The target is a winged helix-turn-helix transcriptional regulator from Nitrosomonas sp., and the binder is a 112-residue nanobody.

Target sequence: MPERTEKEIYQIIWLIRRLFRAFAQKSAENLETFGISVADRAVMEFLYPEKKLSVPEIAKQYHVSRQHVQATVNSLLNQELVLSLENPRHKRSPHIMLNENGRMLFESVLRKDEETIKVLFSHLEKNDVHITLKTLQSLLAKLN

Starting nanobody sequence: EVQLVESGGGLVQAGGSLRLSCVASGITSGIEFAAWYRQPPGNERDWVATIRLRFIKIADSVKGRFTVSRDNAKNTLYLQMNSLEPEDTATYYCWDFVREIWGQGTLVTVSS

Here is the predicted structure of the unmutated complex.
Amino acid sequence: MPERTEKEIYQIIWLIRRLFRAFAQKSAENLETFGISVADRAVMEFLYPEKKLSVPEIAKQYHVSRQHVQATVNSLLNQELVLSLENPRHKRSPHIMLNENGRMLFESVLRKDEETIKVLFSHLEKNDVHITLKTLQSLLAKLN
Amino acid sequence: EVQLVESGGGLVQAGGSLRLSCVASGITSGIEFAAWYRQPPGNERDWVATIRLRFIKIADSVKGRFTVSRDNAKNTLYLQMNSLEPEDTATYYCWDFVREIWGQGTLVTVSS
């Protein structure tokens, strides 16, 4: 049955792609009521709760262009959700961190996420969730 | 204890206007992170508008007709509703999403 297992592996990969898009769409719908974008949320997550990171550091961790991160940070600055702090080691690359309002907003987003997750996963057995997590972690470790 | 109380609802003719108020009690810092929702009879609550700090976002379905403002000295949010249509009939709620507190709602009925 190795050929059947390979077909199931291809199905898993296809489902991961579809689930990623479905989760992204659901996240965008939830975020609309908070008035932030998916990109905004992603950058805020790297900064939460009290991390100080430069734009290049965020871009490296997020695996997106520095230009994309800079545009998102500029949006967050305009929304008064982050602070730009002098970076004593690199004065041309300031540190970014959440301000108090940004932290409070992101915590509200996390609570909404938790509600959504409970609804989406409420029908699943705990052992199935555990096995799925271990399998995905194992696959991710192979790809890093 | 923090409470939100909506007011200003009532019966209005189509094409008319209403201004709803949401007054916060039990706080000293005002309502900084809030939203307006509405629940039409027999339906789920729909998002209408968000106001946080100086940032405002209005749902597409009411954009151009509804506006949101805040008076922090009075701890009050406002929803200005213009050009009302029968489909705007709903119970309107304010929600402080940082404190996770809903108001009790105020009924708006728009007659044809």

The site brought together three mostly helical stretches of the target: Glu32 to Gly35, Asn78 to Leu81, and a helix face bearing Asn101, Met104, Leu105, Ser108 and Arg111. Residues are numbered sequentially along each chain, not by an antibody scheme. None of these nanobodies was made or assayed; all structures and binding effects are predictions.

## Design 1: V98I

V98I, in CDR3, left predicted binding essentially unchanged. Isoleucine rested against target Met104 as valine had, so its extra carbon found no new partner, and the backbone hydrogen bond to target Arg111 was lost. The starting nanobody remained the working design.

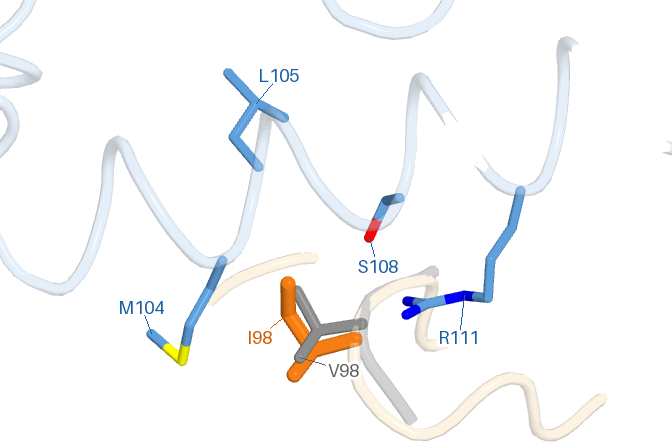
V98I beside target Met104, Leu105 and Arg111, with the old side chain in gray, the new one in orange and target residues in blue. Here and below, any dashes link polar atoms that lie close in one sampled model; only those that persist from model to model count as bonds in the text.

## Design 2: R52N+L53P+R54G+E100N

With R52N+L53P+R54G+E100N, predicted affinity rose sharply, and this became the working design. In CDR2, the shorter Asn52 kept arginine's hydrogen bonds to target Gln79 and the Phe34 backbone, but no longer reached Gly35 or Leu105. Pro53 lay against target Gln79 and Glu80, whereas leucine had touched Asn101. Gly54 traded a salt bridge with target Glu80 for a backbone hydrogen bond to Asn78.

In CDR3, Asn100 only grazed target Arg111, giving up a salt bridge, and Val98 lost its hydrogen bond to the same residue. In CDR1, Phe33 gained contact with target Leu81, while binder Glu32 bonded to target Asn101 but came close to the like-charged Glu80. A more compact CDR2 may have fitted the site better, although no single change can be credited.

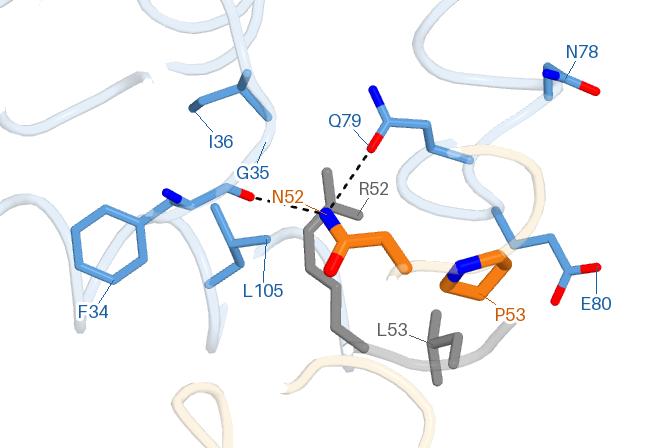
R52N and L53P with target Phe34, Gly35, Asn78, Gln79 and Glu80.

## Design 3: F33W

F33W, in CDR1, gave a poorer predicted binder and was not kept. Tryptophan still touched target Leu81 and Leu105, but met Glu80 in place of Asn101. Hydrogen bonds from binder Glu32 to target Asn101 and from binder Asn52 to target Gln79 disappeared. The larger ring probably disturbed its neighbors, at a cost that new CDR3 contacts with target Asn101 and Arg111 did not repay.

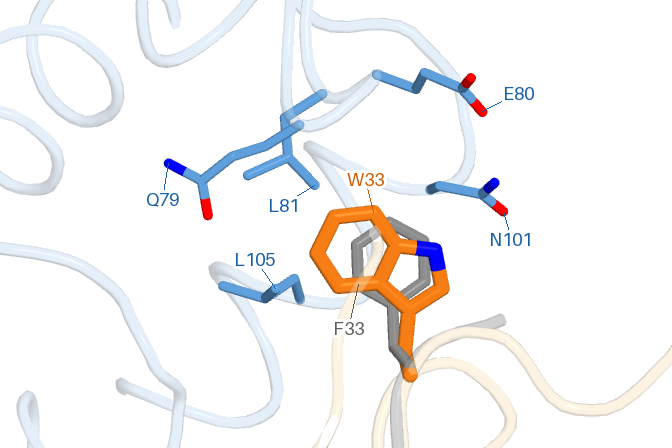
F33W among target Glu80, Leu81, Asn101 and Leu105.

## Design 4: F33H+N52L+P53G+V98I

F33H+N52L+P53G+V98I was predicted to bind far worse than the working design. The nanobody could not be placed reliably, so only the former contacts offer clues. Leucine could not supply the side-chain hydrogen bonds of binder Asn52, histidine brought a more polar ring to the position facing target Leu81 and Leu105, and glycine removed the proline ring that had met target Gln79 and Glu80. Any of these could have contributed.

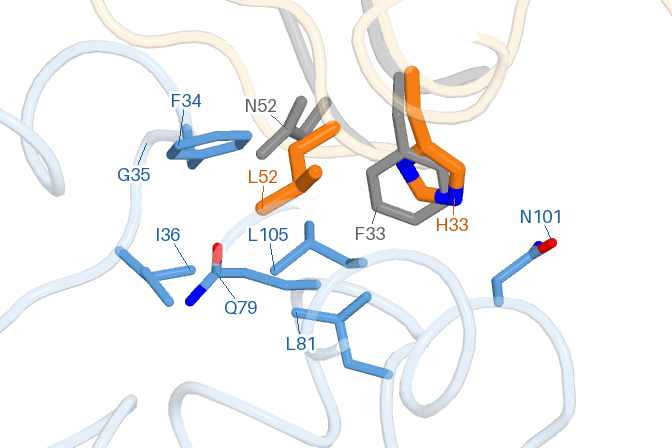
F33H and N52L with target Phe34, Gln79, Leu81 and Leu105.

## Design 5: E32L+P53Q+G54N+K57S

Predicted affinity fell steeply with E32L+P53Q+G54N+K57S, and no dependable binding geometry emerged. Binder Lys57 had formed a salt bridge with target Glu32, which serine could not replace, and leucine could not preserve the hydrogen bond from binder Glu32 to target Asn101. Replacing Pro53 and Gly54 together may also have reshaped CDR2 where it met target Asn78 to Glu80.

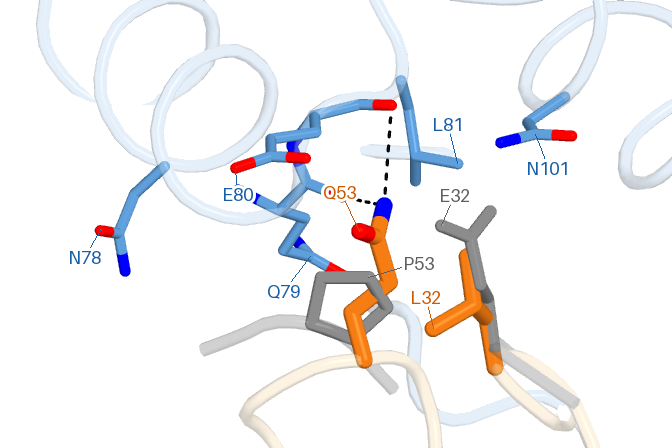
P53Q and E32L near target Asn78, Gln79, Glu80 and Asn101.

## Design 6: E32L+F33Y

Predicted binding was improved by E32L+F33Y, and both CDR1 changes were carried forward. Tyr33 kept the ring contacts with target Leu81 and Asn101, though not Leu105, and added hydrogen bonds to the target backbone at Gln79 and Glu80. Leu32 gave up the hydrogen bond to target Asn101 and scarcely touched it, but no longer placed a negative charge beside target Glu80. Binder Asn100 also settled against target Arg111. The gain could reflect the tyrosine hydroxyl, relief of charge repulsion, or both.

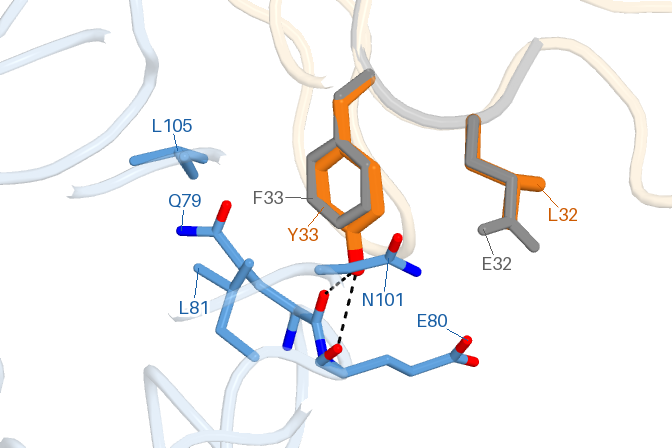
F33Y and E32L with target Gln79, Glu80, Leu81 and Asn101.

## Design 7: G54S+V98W

G54S+V98W was a much poorer predicted binder, whose position on the target was uncertain. Binder Gly54 had bonded through its backbone to target Asn78, and Val98 had sat against target Met104 and Leu105. Serine may have disfavored a backbone shape open to glycine, or tryptophan may have been too bulky for the helix face.

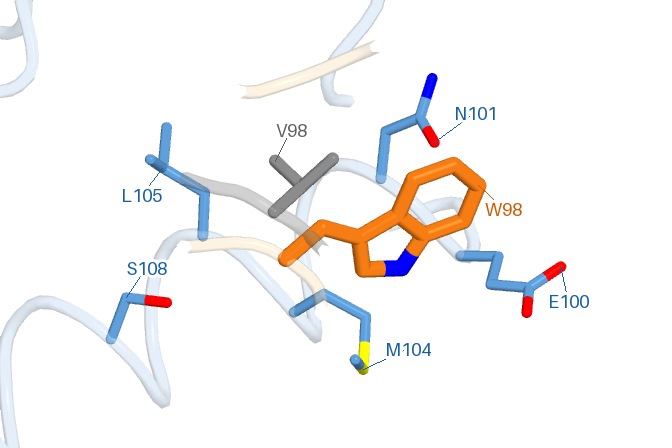
V98W alongside target Asn101, Met104, Leu105 and Ser108.

## Design 8: P53E

The single CDR2 change P53E greatly reduced predicted binding. Glutamate lay against target Gln79 and Glu80, as proline had, but brought its negative charge close to that of Glu80. Binder Gly54 lost its hydrogen bond to target Asn78, and binder Phe55 lost contact with target Gln79. Repulsion and the loss of proline's rigidity were both plausible causes.

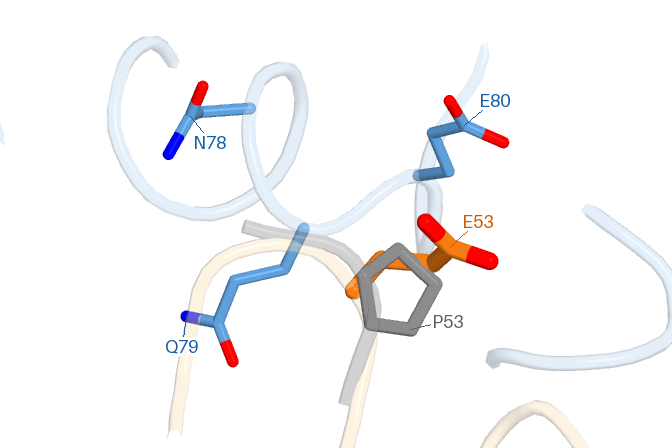
P53E next to target Asn78, Gln79 and Glu80.

## Design 9: N100E

N100E, which restored the starting residue in CDR3, was predicted to bind worse. Asparagine had simply rested on target Arg111; glutamate added a salt bridge to it and a hydrogen bond to target Ser108. These local gains do not explain the result. Elsewhere, binder Phe97 gained contact with target Thr33, but binder Trp95 and Val98 parted from target Phe34 and Leu105, respectively. The exposed polar contacts may have come at the expense of more valuable hydrophobic packing.

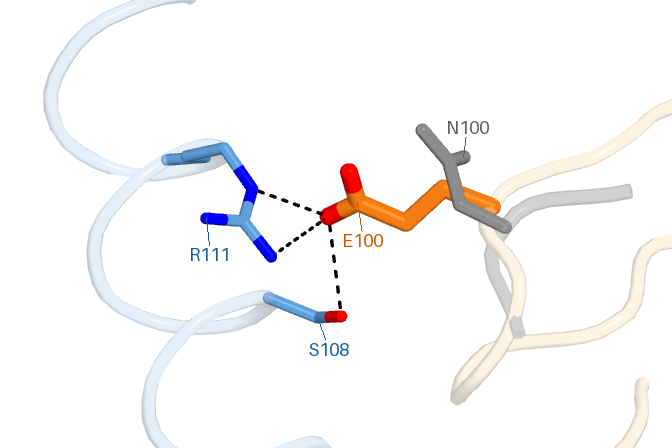
N100E with target Ser108 and Arg111.

## Design 10: Y33R+A35S

Y33R+A35S produced a large fall in predicted affinity. Binder Arg33 retained hydrogen bonds to the target backbone at Gln79 and Glu80, but lacked tyrosine's packing against Leu81 and Asn101. Binder Ser35 bonded to the backbone of target Thr33, a residue alanine had hardly reached. Meanwhile, CDR2 lost its hydrogen bonds to target Asn78 and Gln79, along with the contact between its Phe55 and target Gln79. Hydrogen bonding at position 33 seemed insufficient without the ring, although the serine may share the blame.

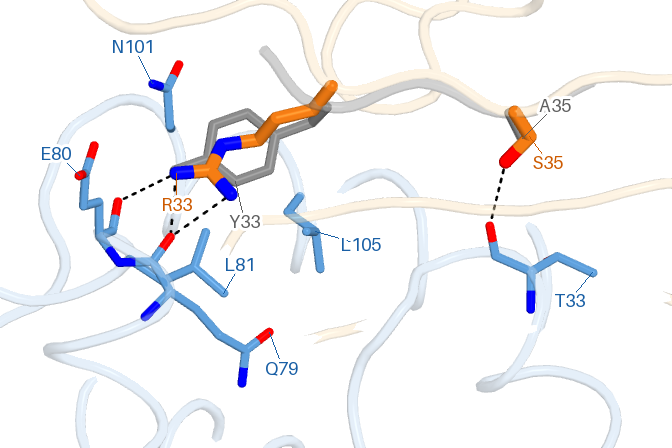
Y33R and A35S with target Thr33, Gln79, Glu80, Leu81 and Asn101.

## Design 11: T50S+P53L+F97W+N100V

Predicted binding was strongly reduced by T50S+P53L+F97W+N100V, and the modelled complex was too uncertain to interpret. All four replaced residues had touched the target: binder Thr50 at Thr33, Pro53 at Gln79 and Glu80, Phe97 at Phe34, Leu105 and Ser108, and Asn100 at Arg111. A looser CDR2 or an oversized ring in CDR3 could have spoiled the fit.

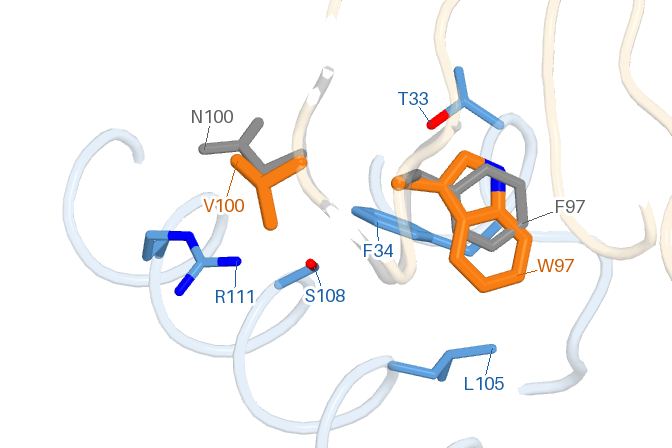
F97W and N100V near target Phe34, Leu105, Ser108 and Arg111.

## Design 12: T50R+N52K+F55L+F97V

The combination T50R+N52K+F55L+F97V was predicted to bind much worse and yielded no trustworthy placement. Binder Thr50 and Asn52 had hydrogen-bonded to the target backbone at Thr33 and Phe34, a close approach that long, charged side chains might obstruct. The other changes shrank the binder residues covering target Gly35 and Gln79 (Phe55) and target Phe34 and Leu105 (Phe97). Their separate effects could not be distinguished.

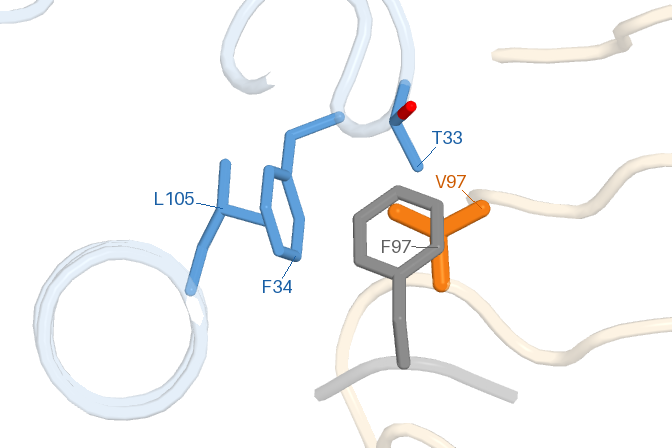
F97V beside target Thr33, Phe34 and Leu105.

## Design 13: L32I+Y33H+N52G+N100K

With L32I+Y33H+N52G+N100K, predicted affinity fell far below that of the working design, and the binding mode was unresolved. Histidine probably could not match the reach of binder Tyr33 toward the target backbone, and glycine removed the amide of binder Asn52. Lysine also put a positive charge at the position facing target Arg111. Each was a possible cause.

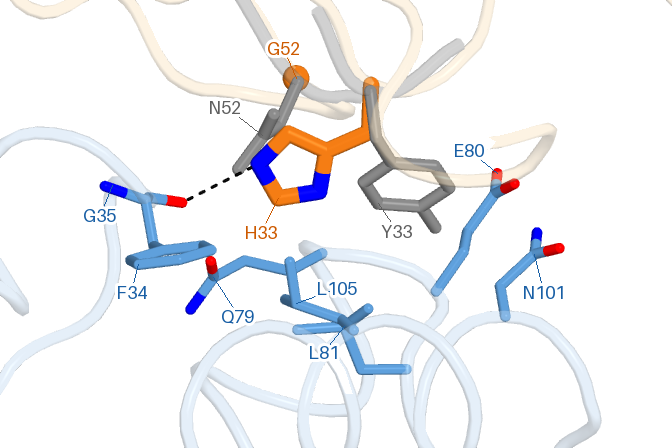
Y33H and N52G among target Phe34, Gln79, Glu80 and Leu81.

## Design 14: F97P+N100Q

F97P+N100Q was predicted to bind about as well as the working design, which was retained. Binder Pro97 preserved the contact with target Phe34 and the backbone hydrogen bond to Ser108, but lost Leu105. The longer binder Gln100 added hydrogen bonds to target Ser108 and Arg111. The two changes may have offset each other, or each may have mattered little.

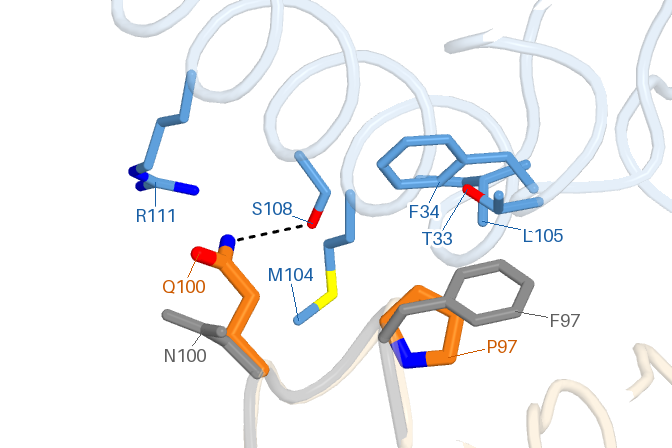
F97P and N100Q with target Phe34, Leu105, Ser108 and Arg111.

## Design 15: G54T

G54T alone made a far poorer predicted binder. Threonine leaned on target Asn78 instead of forming glycine's backbone hydrogen bond. Binder Asn52 lost its bond to the target Phe34 backbone and binder Pro53 drew away from target Gln79, although binder Tyr37 gained contact with target Thr33. The branched side chain appeared to distort a CDR2 conformation that glycine allowed.

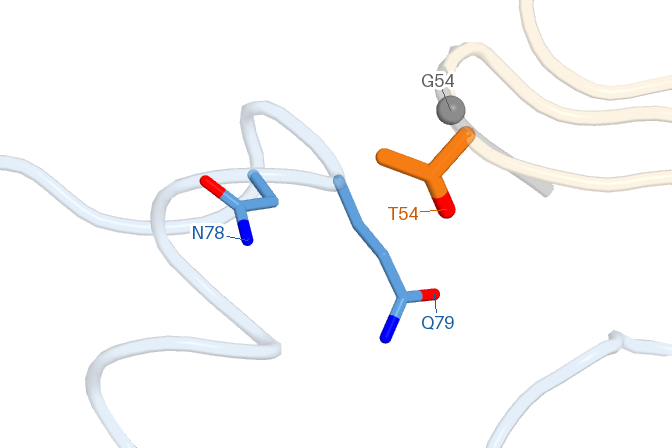
G54T next to target Asn78 and Gln79.

## Design 16: F55V

F55V, in CDR2, was predicted to bind better and entered the working design. Valine covered target Gly35 and Gln79 as phenylalanine had, and binder Thr50 gained contact with target Phe34. However, binder Gly54 lost its hydrogen bond to target Asn78, and binder Lys57 its salt bridge with target Glu32. The smaller side chain may have let the loop seat more comfortably, but the contacts only partly explain the gain.

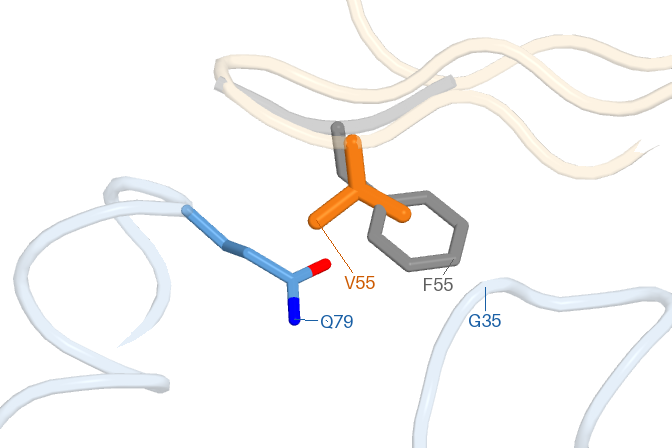
F55V beside target Gly35 and Gln79.

## Design 17: F97D

Predicted affinity dropped sharply with F97D, and the variant had no reliable orientation on the target. Binder Phe97 had lain against target Phe34 and Leu105. Aspartate would offer little nonpolar surface there and be costly to strip of water, which may explain why it failed where the nonpolar proline of design 14 had been tolerated.

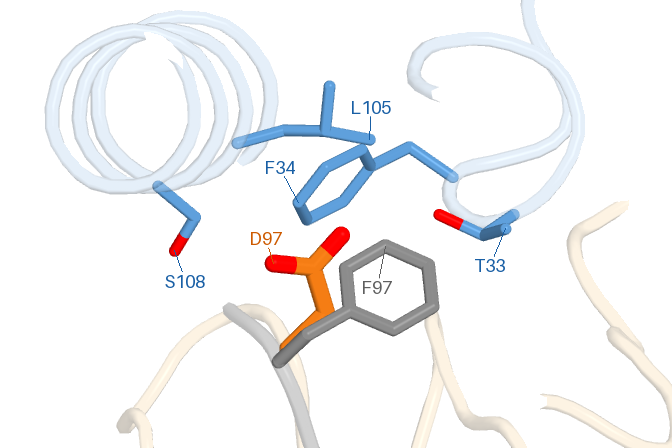
F97D, with the variant laid onto the earlier design's pose, near target Thr33, Phe34, Leu105 and Ser108.

## Design 18: V98F

V98F reduced predicted binding and was not adopted. Valine had touched target Asn101, Met104 and Leu105, whereas phenylalanine missed Leu105. Binder Gly54 regained its hydrogen bond to target Asn78, but binder Lys57 separated from target Glu32. Given the neutral result for isoleucine in design 1, this helix face seemed to suit a modest aliphatic side chain better than an aromatic one.

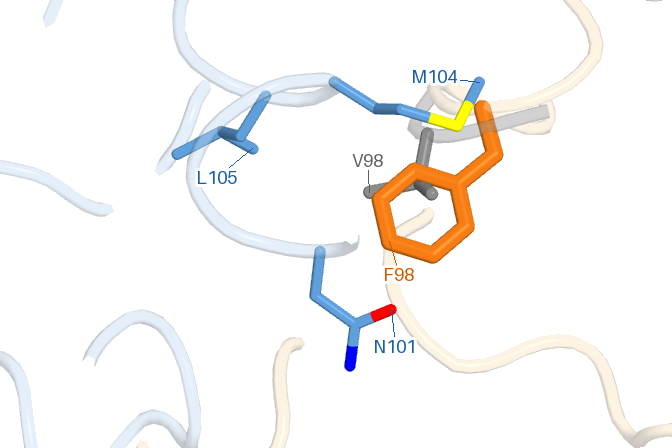
V98F alongside target Asn101, Met104 and Leu105.

## Final design and target preferences

Design 16 was the best overall, carrying E32L+F33Y+R52N+L53P+R54G+F55V+E100N. It was predicted to bind far better than the starting nanobody, and its interface was modelled with confidence.

Final nanobody sequence: EVQLVESGGGLVQAGGSLRLSCVASGITSGILYAAWYRQPPGNERDWVATINPGVIKIADSVKGRFTVSRDNAKNTLYLQMNSLEPEDTATYYCWDFVRNIWGQGTLVTVSS

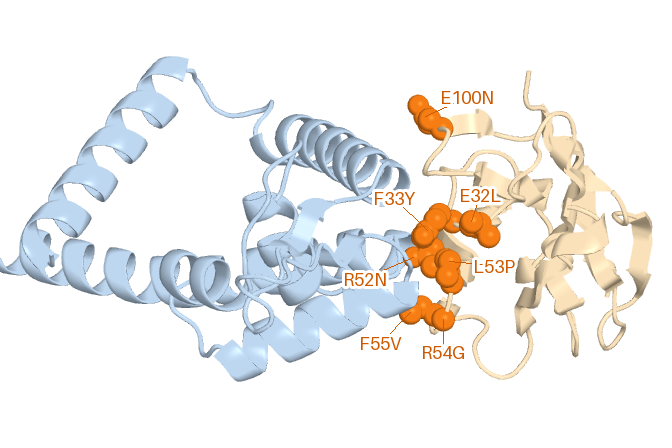
The whole final complex, with the target in pale blue, the binder in pale orange and side chains that differ from the start as orange spheres.

The predictions favored a binder that combined hydrogen bonds to the target backbone with nonpolar cover of target Phe34, Leu81 and Leu105. In CDR1, Tyr33 supplied both kinds of contact, next to an uncharged Leu32. CDR2 did best with compact residues: Thr50 and Asn52 for hydrogen bonding, Pro53 and Gly54 apparently for loop shape, and Val55 over target Gly35 and Gln79. Binder Trp47 and Lys57 flanked these at target Glu32. In CDR3, Trp95 and a nonpolar residue at 97 covered target Phe34, a modest aliphatic residue suited position 98, and a neutral amide was preferred to glutamate at 100.

The predictions disfavored acidic residues at binder positions 53, 97 and 100, threonine at 54, tryptophan at 33 and an aromatic ring at 98. Salt bridges were a poor guide to predicted affinity at this site, and the final interface had none.